Reshaping an antibody against a PqqD family protein

The target is a PqqD family protein from an unclassified Microbacterium, possibly a single domain of it: MTGTAIPHRAEHVAWTAVDGCVYAVSPAGPTPFTVVELSETGSSVWMHIDGTAAVPSIVRRVADEWGVGTDDVAEGVRSFLRQLTDQHLVVWEATIPETSPPAPM

The starting design is an antibody Fv: VH: EVQLVESGGGLVQPGGSLRLSCAASGFTFSLYVMHWVRQAPGKGLEWVASINLFITKKYYADSVKGRFTISADTSKNTAYLQMNSLRAEDTAVYYCARDGDIGQSPSGMAYWGQGTLVTVSS VL: DIQMTQSPSSLSASVGDRVTITCRASQSIGKYLAWYQQKPGKAPKLLIYSATSLQSGVPSRFSGSRSGTDFTLTISSLQPEDFATYYCQQQGNAKNPPHTFGQGTKVEIK

Folding the sequences together gives this model.
Amino acid sequence: MTGTAIPHRAEHVAWTAVDGCVYAVSPAGPTPFTVVELSETGSSVWMHIDGTAAVPSIVRRVADEWGVGTDDVAEGVRSFLRQLTDQHLVVWEATIPETSPPAPM
Amino acid sequence: EVQLVESGGGLVQPGGSLRLSCAASGFTFSLYVMHWVRQAPGKGLEWVASINLFITKKYYADSVKGRFTISADTSKNTAYLQMNSLRAEDTAVYYCARDGDIGQSPSGMAYWGQGTLVTVSS
Amino acid sequence: DIQMTQSPSSLSASVGDRVTITCRASQSIGKYLAWYQQKPGKAPKLLIYSATSLQSGVPSRFSGSRSGTDFTLTISSLQPEDFATYYCQQQGNAKNPPHTFGQGTKVEIK
């Protein structure tokens, strides 16, 4: 993922956290209406998907939470975000402008 | 399919060292938790060490802390157990095992290798 | 480390019997307890995880339950292939890192 990609929790996902572990359910995706329990590390990533942080920021925040270097978690974070996307739990902010800006006069 | 193959067992004298390997295939190695579990002859299972490859964190049973080191080489899909200062009570079959799905609910040690025998004897 | 205490250490049963094995954790581990089956000369096989969840491919005659720190594995109708040794195991995590096994319960033919 590039340094500009921003993930969002999908709008229609219901979720909660109990003792630091996230439980989520989506009406969509390959297992609709099935409650998914995230692991402790998966829950850490999930909690840092705030709709404003780009992937490098999420990597840094997860690394800080676990007391490890960013290189230690970067592959895991990127791979888990891809899995969340495949399960329709995460969507990505578009980087292409909605319309072209008008030409300056 | 998931496969785990241990190697490196053998006969070693007390105080000696040995390195075990666990070659993994059929899954993306760097995304899981890997374990070493041992079983002394005629005895039960004993957890030895774990490595969470997602966050690169290592955990050890009290009986092996300071003597054993778990590690992994993700480019070779291989986990290792370096065993130093070996004692007679370390004699066991050593299994490697993989925990369940990454990022989702813990699902126990679902996949196991065949084991490799370590004998510590004078 | 947390201690996991199984009982009984062995039992004898006949095909068709209901078999119950218990495991007690010395302190709270939440629902994070697994059950394994092991036959002589073989690696352990996961049966139950998270106290009650049946592993894929495991027959439905196996079930798990939890009451506080007391956990139970039940075989509703014992089959010839079920004669084995059974282990409970704490599923470790960052808060409770050990993956401690119980001492095992041997189930023998009567």
């Amino acid at each position: 993922m590039t340094g500009t990609a921003i993930p969002h929790r999908a709008e229609h996902v219901a979720w909660t956290a109990v003792d630091g572990c996230v439980y989520a359910v989506s009406p969509a995706g390959p297992t609709p209406f099935t409650v998914v329990e995230l692991s402790e590390t998966g829950s850490s990533v999930w909690m840092h998907i705030d709709g404003t942080a780009a992937v490098p920021s999420i990597v840094r925040r997860v690394a800080d939470e676990w007391g490890v270097g960013t290189d230690d978690v970067a592959e895991g974070v990127r791979s888990f975000l891809r899995q969340l996307t495949d399960q329709h739990l995460v969507v990505w902010e578009a980087t292409i402008p909605e319309t072209s800006p008008p030409a300056p006069m | 399919e998931v496969q785990l193959v241990e190697s490196g067992g053998g006969l070693v004298q007390p105080g000696g060292s040995l390195r075990l390997s666990c070659a993994a295939s059929g899954f993306t190695f760097s995304l899981y938790v890997m374990h070493w579990v041992r079983q002394a002859p005629g005895k039960g299972l004993e957890w030895v060490a774990s490595i969470n490859l997602f966050i690169t964190k290592k955990y050890y049973a009290d009986s092996v802390k300071g003597r054993f080191t778990i590690s992994a080489d993700t480019s070779k899909n291989t986990a290792y157990l370096q065993m130093n200062s070996l004692r007679a009570e370390d004699t066991a079959v050593y299994y490697c095992a993989r925990d369940g799905d990454i990022g989702q609910s813990p699902s126990g040690m679902a996949y196991w290798g065949q084991g490799t025998l370590v004998t510590v004897s004078s | 480390d947390i201690q996991m205490t199984q009982s009984p250490s062995s039992l004898s049963a006949s095909v068709g019997d209901r078999v119950t094995i218990t495991c007690r954790a010395s302190q709270s581990i939440g629902k994070y307890l697994a059950w394994y089956q092991q036959k002589p000369g073989k690696a352990p096989k996961l049966l139950i995880y998270s106290a009650t969840s049946l592993q894929s491919g495991v027959p439905s005659r196996f079930s798990g339950s939890r009451s506080g720190t007391d956990f139970t594995l039940t075989i509703s109708s014992l089959q010839p292939e079920d004669f084995a040794t059974y282990y409970c195991q704490q599923q470790g995590n960052a808060k409770n890192p050990p993956h401690t096994f119980g001492q095992g319960t041997k189930v023998e033919i009567k």

Heavy and light chain residues carry the prefixes H: and L:, target residues have none, and numbering is sequential along each chain. The structures and binding changes here all come from computation, with nothing measured.

CDR-H3 lies along the target's strand and loop at Glu37 to Ser39, hydrogen bonding backbone to backbone. In CDR-H2, H:Phe54 and H:Ile55 rest on helices around Thr41, Trp66 and Val77. From the light chain, L:Lys31 and L:Tyr32 meet Glu37, while L:Ala94 sits by Glu40 and Trp66.

The first mutant is H:p.Ile102Ala, in CDR-H3, and computed binding goes up. Isoleucine only grazes Phe80, whereas alanine's backbone hydrogen bonds to Ser39. Elsewhere, H:Asn52 bonds to Thr41, H:Phe54 reaches Val45 and L:Asn93 meets Glu40. Shedding bulk may let the loop settle, and this becomes the current lead.

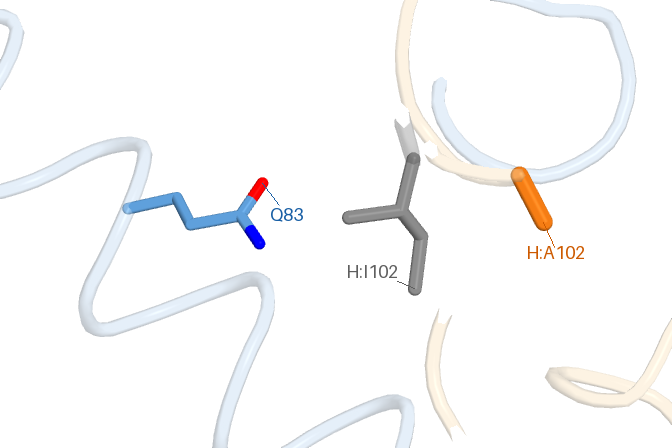
H:p.Ile102Ala near Gln83, with the old side chain in gray, the new one in orange and target residues in blue. In every panel, a dashed line is a polar contact in that particular model; only those that persist from model to model count as bonds in the text.

L:p.Lys31Ala brings a large predicted loss, with no reliable binding pose. This CDR-L1 lysine forms a salt bridge with Glu37. Alanine has neither the charge nor the reach, which suggests the pairing helps anchor the light chain.

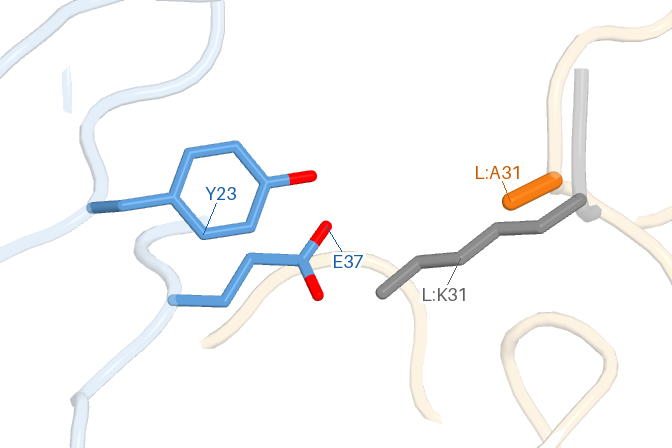
L:p.Lys31Ala with Tyr23 and Glu37.

With H:p.Phe54Tyr/H:p.Gly103Ala/H:p.Gln104Ser, the modelled interaction gets much weaker, and the placement becomes uncertain. In the current lead, H:Phe54 nestles among Thr41, Val45, Gly76, Val77 and Phe80, H:Gly103 bonds to Ser39 through its backbone, and H:Gln104 bonds to Gln83. Any of the swaps could be responsible.

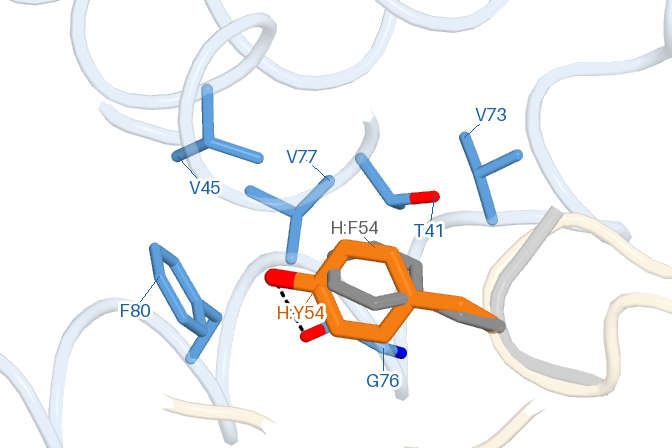
H:p.Phe54Tyr with Thr41, Val45, Val77 and Phe80.

H:p.Asn52Phe underperforms badly in silico. The small CDR-H2 asparagine hydrogen bonds to Thr41, and the mutant has no dependable pose. A phenyl ring cannot make that bond and probably crowds the spot.

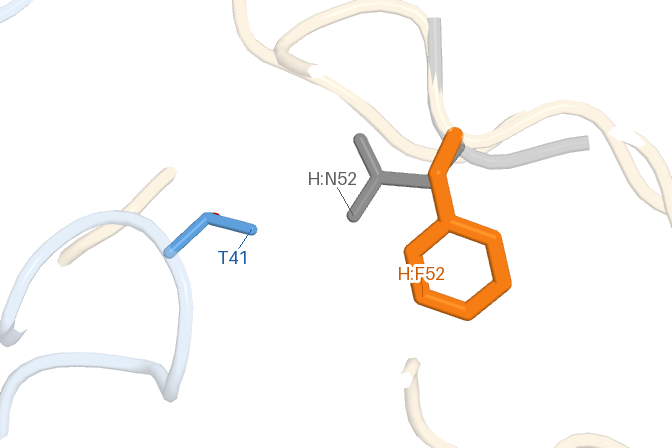
H:p.Asn52Phe beside Thr41.

H:p.Leu31Tyr leaves computed binding about level. Tyrosine keeps this CDR-H1 position against Ser79 and adds a hydrogen bond to it, perhaps worth little where water can compete. Leucine stays.

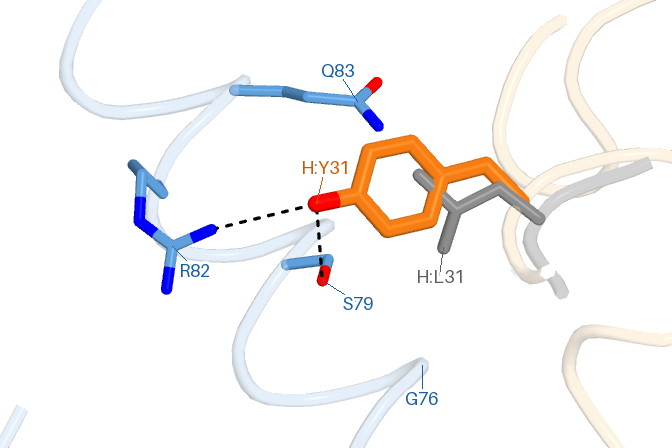
H:p.Leu31Tyr with Ser79, Arg82 and Gln83.

Next is H:p.Phe54Tyr alone, and computed binding goes down sharply, leaving no convincing pose. The only addition is a hydroxyl, which likely lacks room or a polar partner in the greasy pocket by Val45, Val77 and Phe80. It could account for the earlier triple mutant's result by itself.

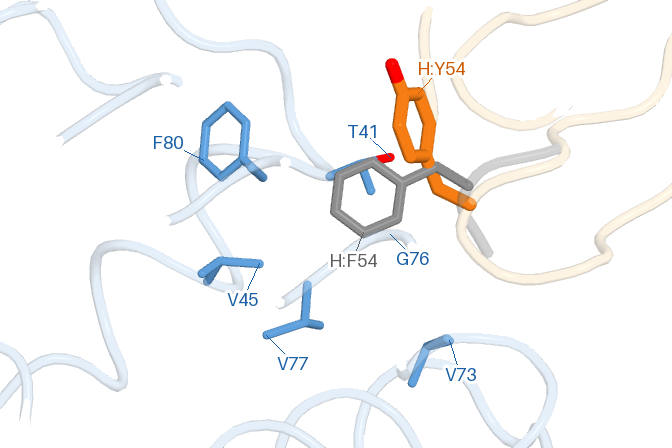
H:p.Phe54Tyr laid onto the earlier design's pose, with Val45, Val77 and Phe80.

For L:p.Lys31Tyr/L:p.Asn93Gln/L:p.Ala94Thr, the predicted loss is large, and the complex cannot be placed with confidence. The swaps remove the Glu37 salt bridge and alter the CDR-L3 residues lying against Glu40 and Trp66. Losing the lysine is a plausible cause, given the alanine result, but the effects cannot be separated.

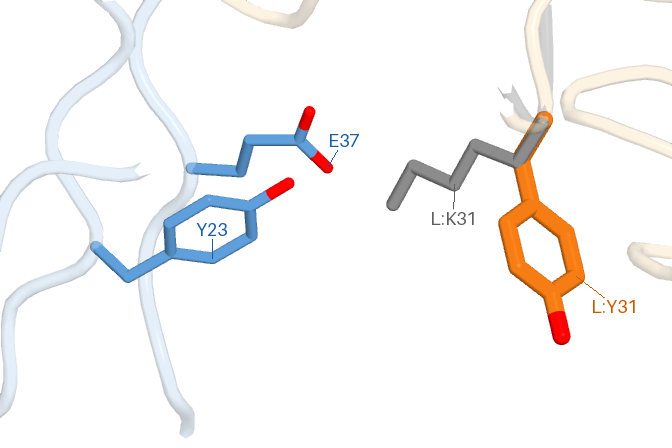
L:p.Lys31Tyr laid onto the earlier design's pose, with Tyr23 and Glu37.

H:p.Gln104Phe outperforms the current lead by a wide margin in silico. Glutamine offers a hydrogen bond to Gln83, while phenylalanine fits against Val36, Leu38, Phe80 and Gln83. Covering this mostly hydrophobic patch between strand and helix appears to be worth far more than the polar bond. The swap is carried forward.

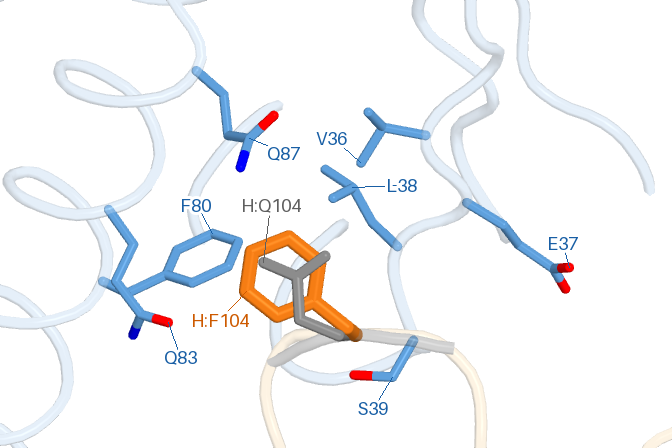
H:p.Gln104Phe with Val36, Leu38, Phe80 and Gln83.

H:p.Ile55Met makes the modelled interaction much weaker. Isoleucine contacts Trp66 and Val73, while methionine keeps Trp66 and trades Val73 for Thr41 and Val62. Meanwhile H:Thr56 leaves Asp72, H:Lys57 loses its bond to the Trp66 backbone, and L:Asn93 leaves Glu40. The longer side chain may push its neighbors out of position.

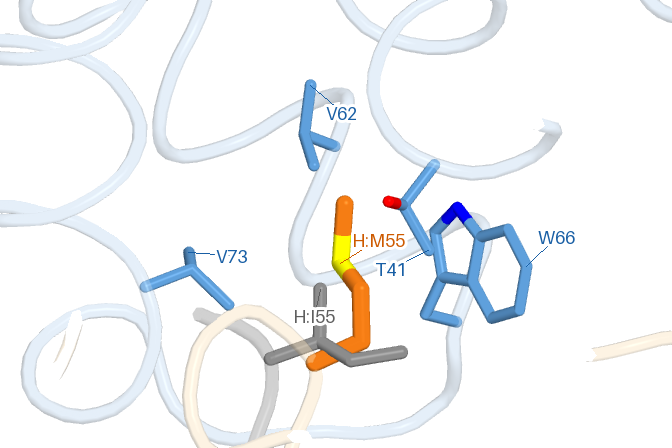
H:p.Ile55Met with Thr41, Val62, Trp66 and Val73.

With H:p.Ile55Val, computed binding hardly moves. Valine touches Thr41 and Trp66, and H:Lys57 now leans on Trp66 too. A compact, branched side chain seems sufficient here, though the current lead keeps isoleucine.

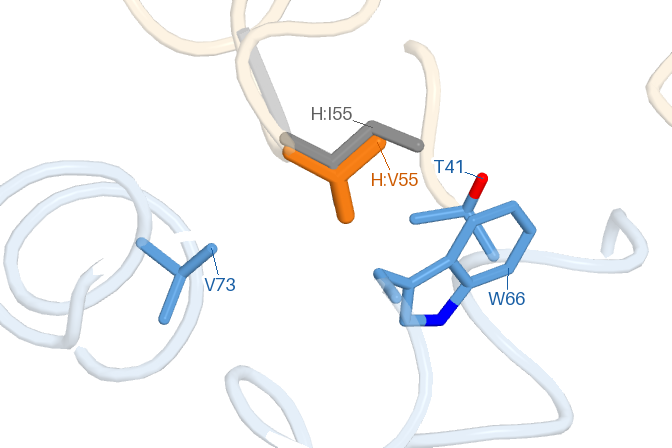
H:p.Ile55Val with Thr41, Trp66 and Val73.

H:p.Gly103Phe/H:p.Ser105Ala/L:p.Ala94Arg gives a predicted gain. H:Phe103 preserves the backbone bonds to Ser39 and adds a ring against Gly42, Gly76 and Phe80, where the glycines presumably leave room. H:Ala105 holds Glu37 just as serine does. L:Arg94 gives up Trp66 but still bonds to Glu40, lies along Cys21 and Tyr23, and hydrogen bonds to the backbones of Cys21, Val22 and Leu38, a natural job for a guanidinium group.

Nearby, H:Phe54 shifts from Phe80 toward Val62 and Val73, H:Ile55 moves from Val73 to Thr41, and H:Asn52 lets go of Thr41, so that bond is evidently dispensable. No single swap can claim the gain, and all three enter the current lead.

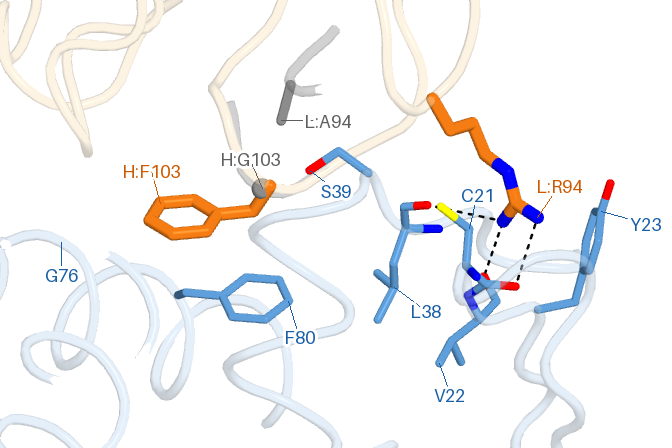
H:p.Gly103Phe and L:p.Ala94Arg with Cys21, Tyr23, Leu38, Ser39 and Phe80.

Computed binding goes down with H:p.Ser30Gly/H:p.Phe103Val/L:p.Lys31Gly. The faint contact of H:Ser30 with Glu75 disappears, as does the Glu37 salt bridge. Valine keeps Ser39, Gly42 and Phe80 but misses Gly76. H:Asn52 regains Thr41, while H:Ile55 and H:Ala102 lose it and H:Phe54 leaves Val62. The missing lysine is again a suspect, although a pose survives this time and the smaller valine may contribute.

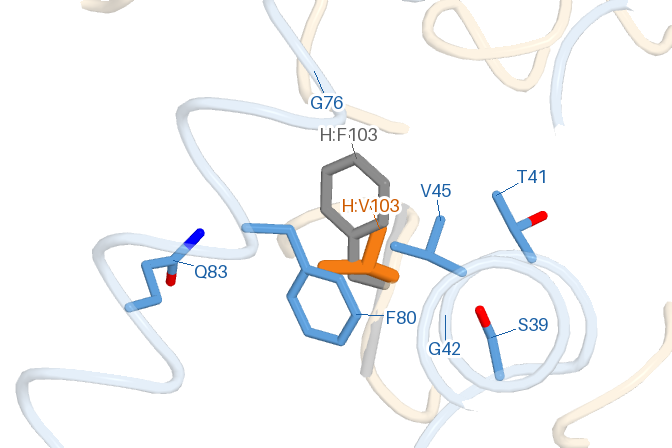
H:p.Phe103Val with Ser39, Gly42, Gly76 and Phe80.

H:p.Phe103His performs on a par with the current lead in silico. Histidine makes the same backbone bonds to Ser39 and covers Gly42, Gly76 and Phe80, suggesting that either flat ring fits. Phenylalanine is retained.

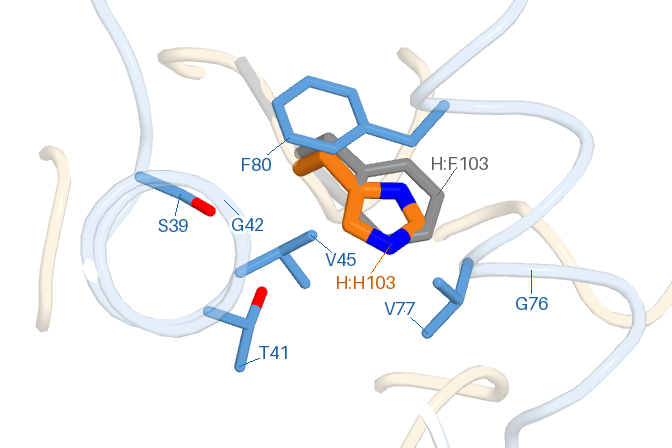
H:p.Phe103His with Ser39, Gly42, Gly76 and Phe80.

H:p.Ile55Arg/H:p.Asp101Val/L:p.Arg94Ser produces a steep predicted loss and no trustworthy pose. A long, charged side chain replaces the isoleucine against Thr41 and Trp66, valine cannot reproduce the aspartate's hydrogen bond to Gln83, and serine is too short for the arginine's reach to Cys21, Val22 and Leu38. Each is a plausible cost, and their shares are unknown.

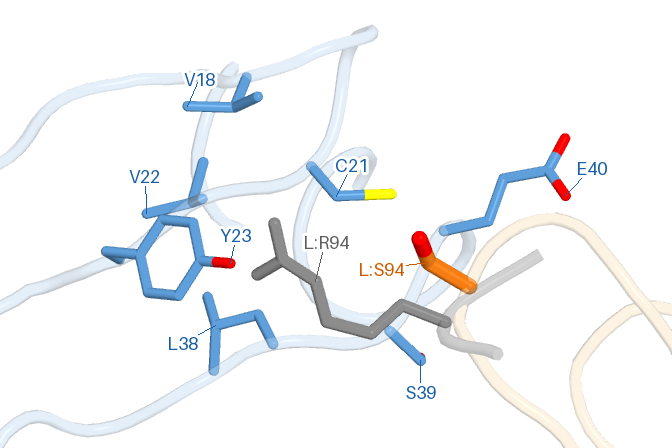
L:p.Arg94Ser laid onto the earlier design's pose, with Cys21, Val22, Tyr23 and Leu38.

The modelled interaction is essentially unchanged by H:p.Lys57Arg. Lysine just brushes Glu40, while arginine lies against Trp66 and L:Arg94 picks up Ser39. These additions seem to matter little, and the swap is not adopted.

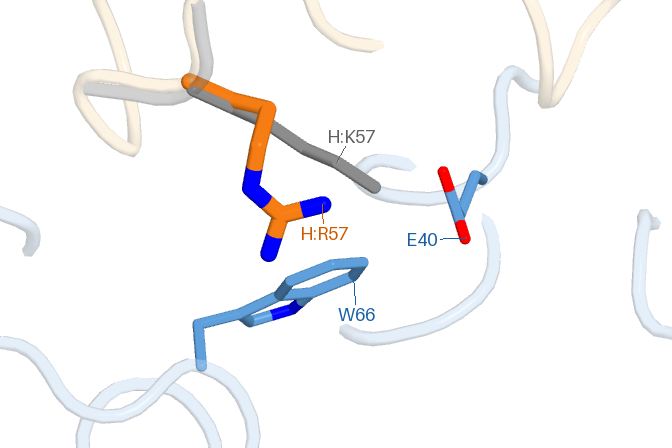
H:p.Lys57Arg with Glu40 and Trp66.

L:p.Tyr32Trp yields neither a predicted gain nor a loss. Tyrosine hydrogen bonds to Glu37, which tryptophan scarcely reaches. That bond may be secondary while L:Lys31 is present, and tyrosine remains.

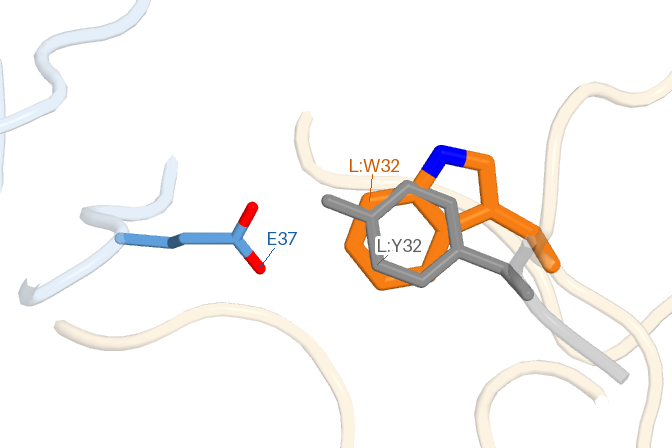
L:p.Tyr32Trp beside Glu37.

For H:p.Ser30Asp, computed binding holds steady. Serine only skims Glu75, and aspartate makes no lasting contact, so the added charge probably sits in solvent. The current lead stands.

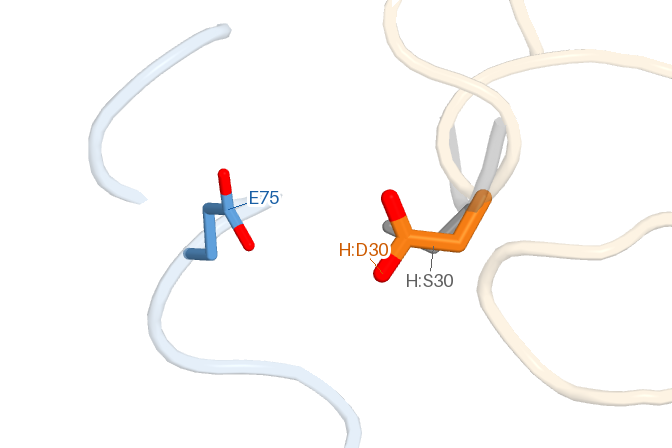
H:p.Ser30Asp near Glu75.

The best design overall carries H:p.Ile102Ala/H:p.Gly103Phe/H:p.Gln104Phe/H:p.Ser105Ala/L:p.Ala94Arg. It far outperforms the start in silico, with a confidently predicted interface in which L:Lys95 also forms a salt bridge with Asp19.

Its sequence is: VH: EVQLVESGGGLVQPGGSLRLSCAASGFTFSLYVMHWVRQAPGKGLEWVASINLFITKKYYADSVKGRFTISADTSKNTAYLQMNSLRAEDTAVYYCARDGDAFFAPSGMAYWGQGTLVTVSS VL: DIQMTQSPSSLSASVGDRVTITCRASQSIGKYLAWYQQKPGKAPKLLIYSATSLQSGVPSRFSGSRSGTDFTLTISSLQPEDFATYYCQQQGNRKNPPHTFGQGTKVEIK

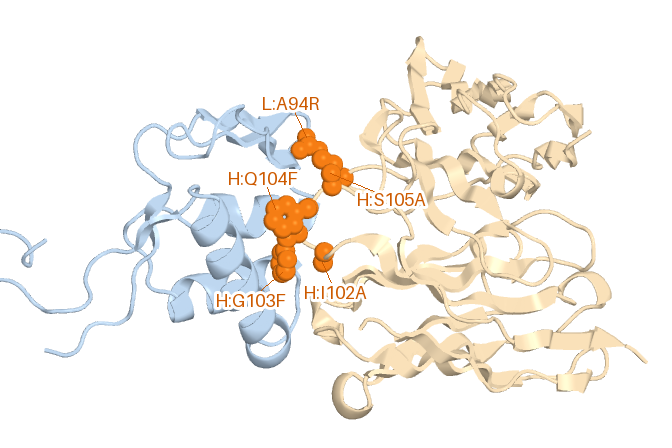
The final complex, with the target in pale blue, the binder in pale orange and side chains that differ from the start as orange spheres.

For this target, the predictions favor a CDR-H3 backbone bonded along Glu37 to Ser39, with a small residue at H:102 and phenylalanine at H:104 covering Val36, Leu38 and Phe80. Phenylalanine and histidine serve about equally at H:103. In CDR-H2, they favor phenylalanine at H:54 in the helical pocket and isoleucine or valine at H:55 against Trp66. On the light chain, they favor lysine at L:31 opposite Glu37, and arginine at L:94 reaching the target's backbone, though its benefit is seen only alongside other swaps.

The changes to avoid, by the same predictions, are a hydroxyl on the H:54 ring, a bulky ring at H:52, a long side chain at H:55 and removal of the L:31 charge. The swaps tried singly at H:30, H:31, H:57 and L:32 make little computed difference.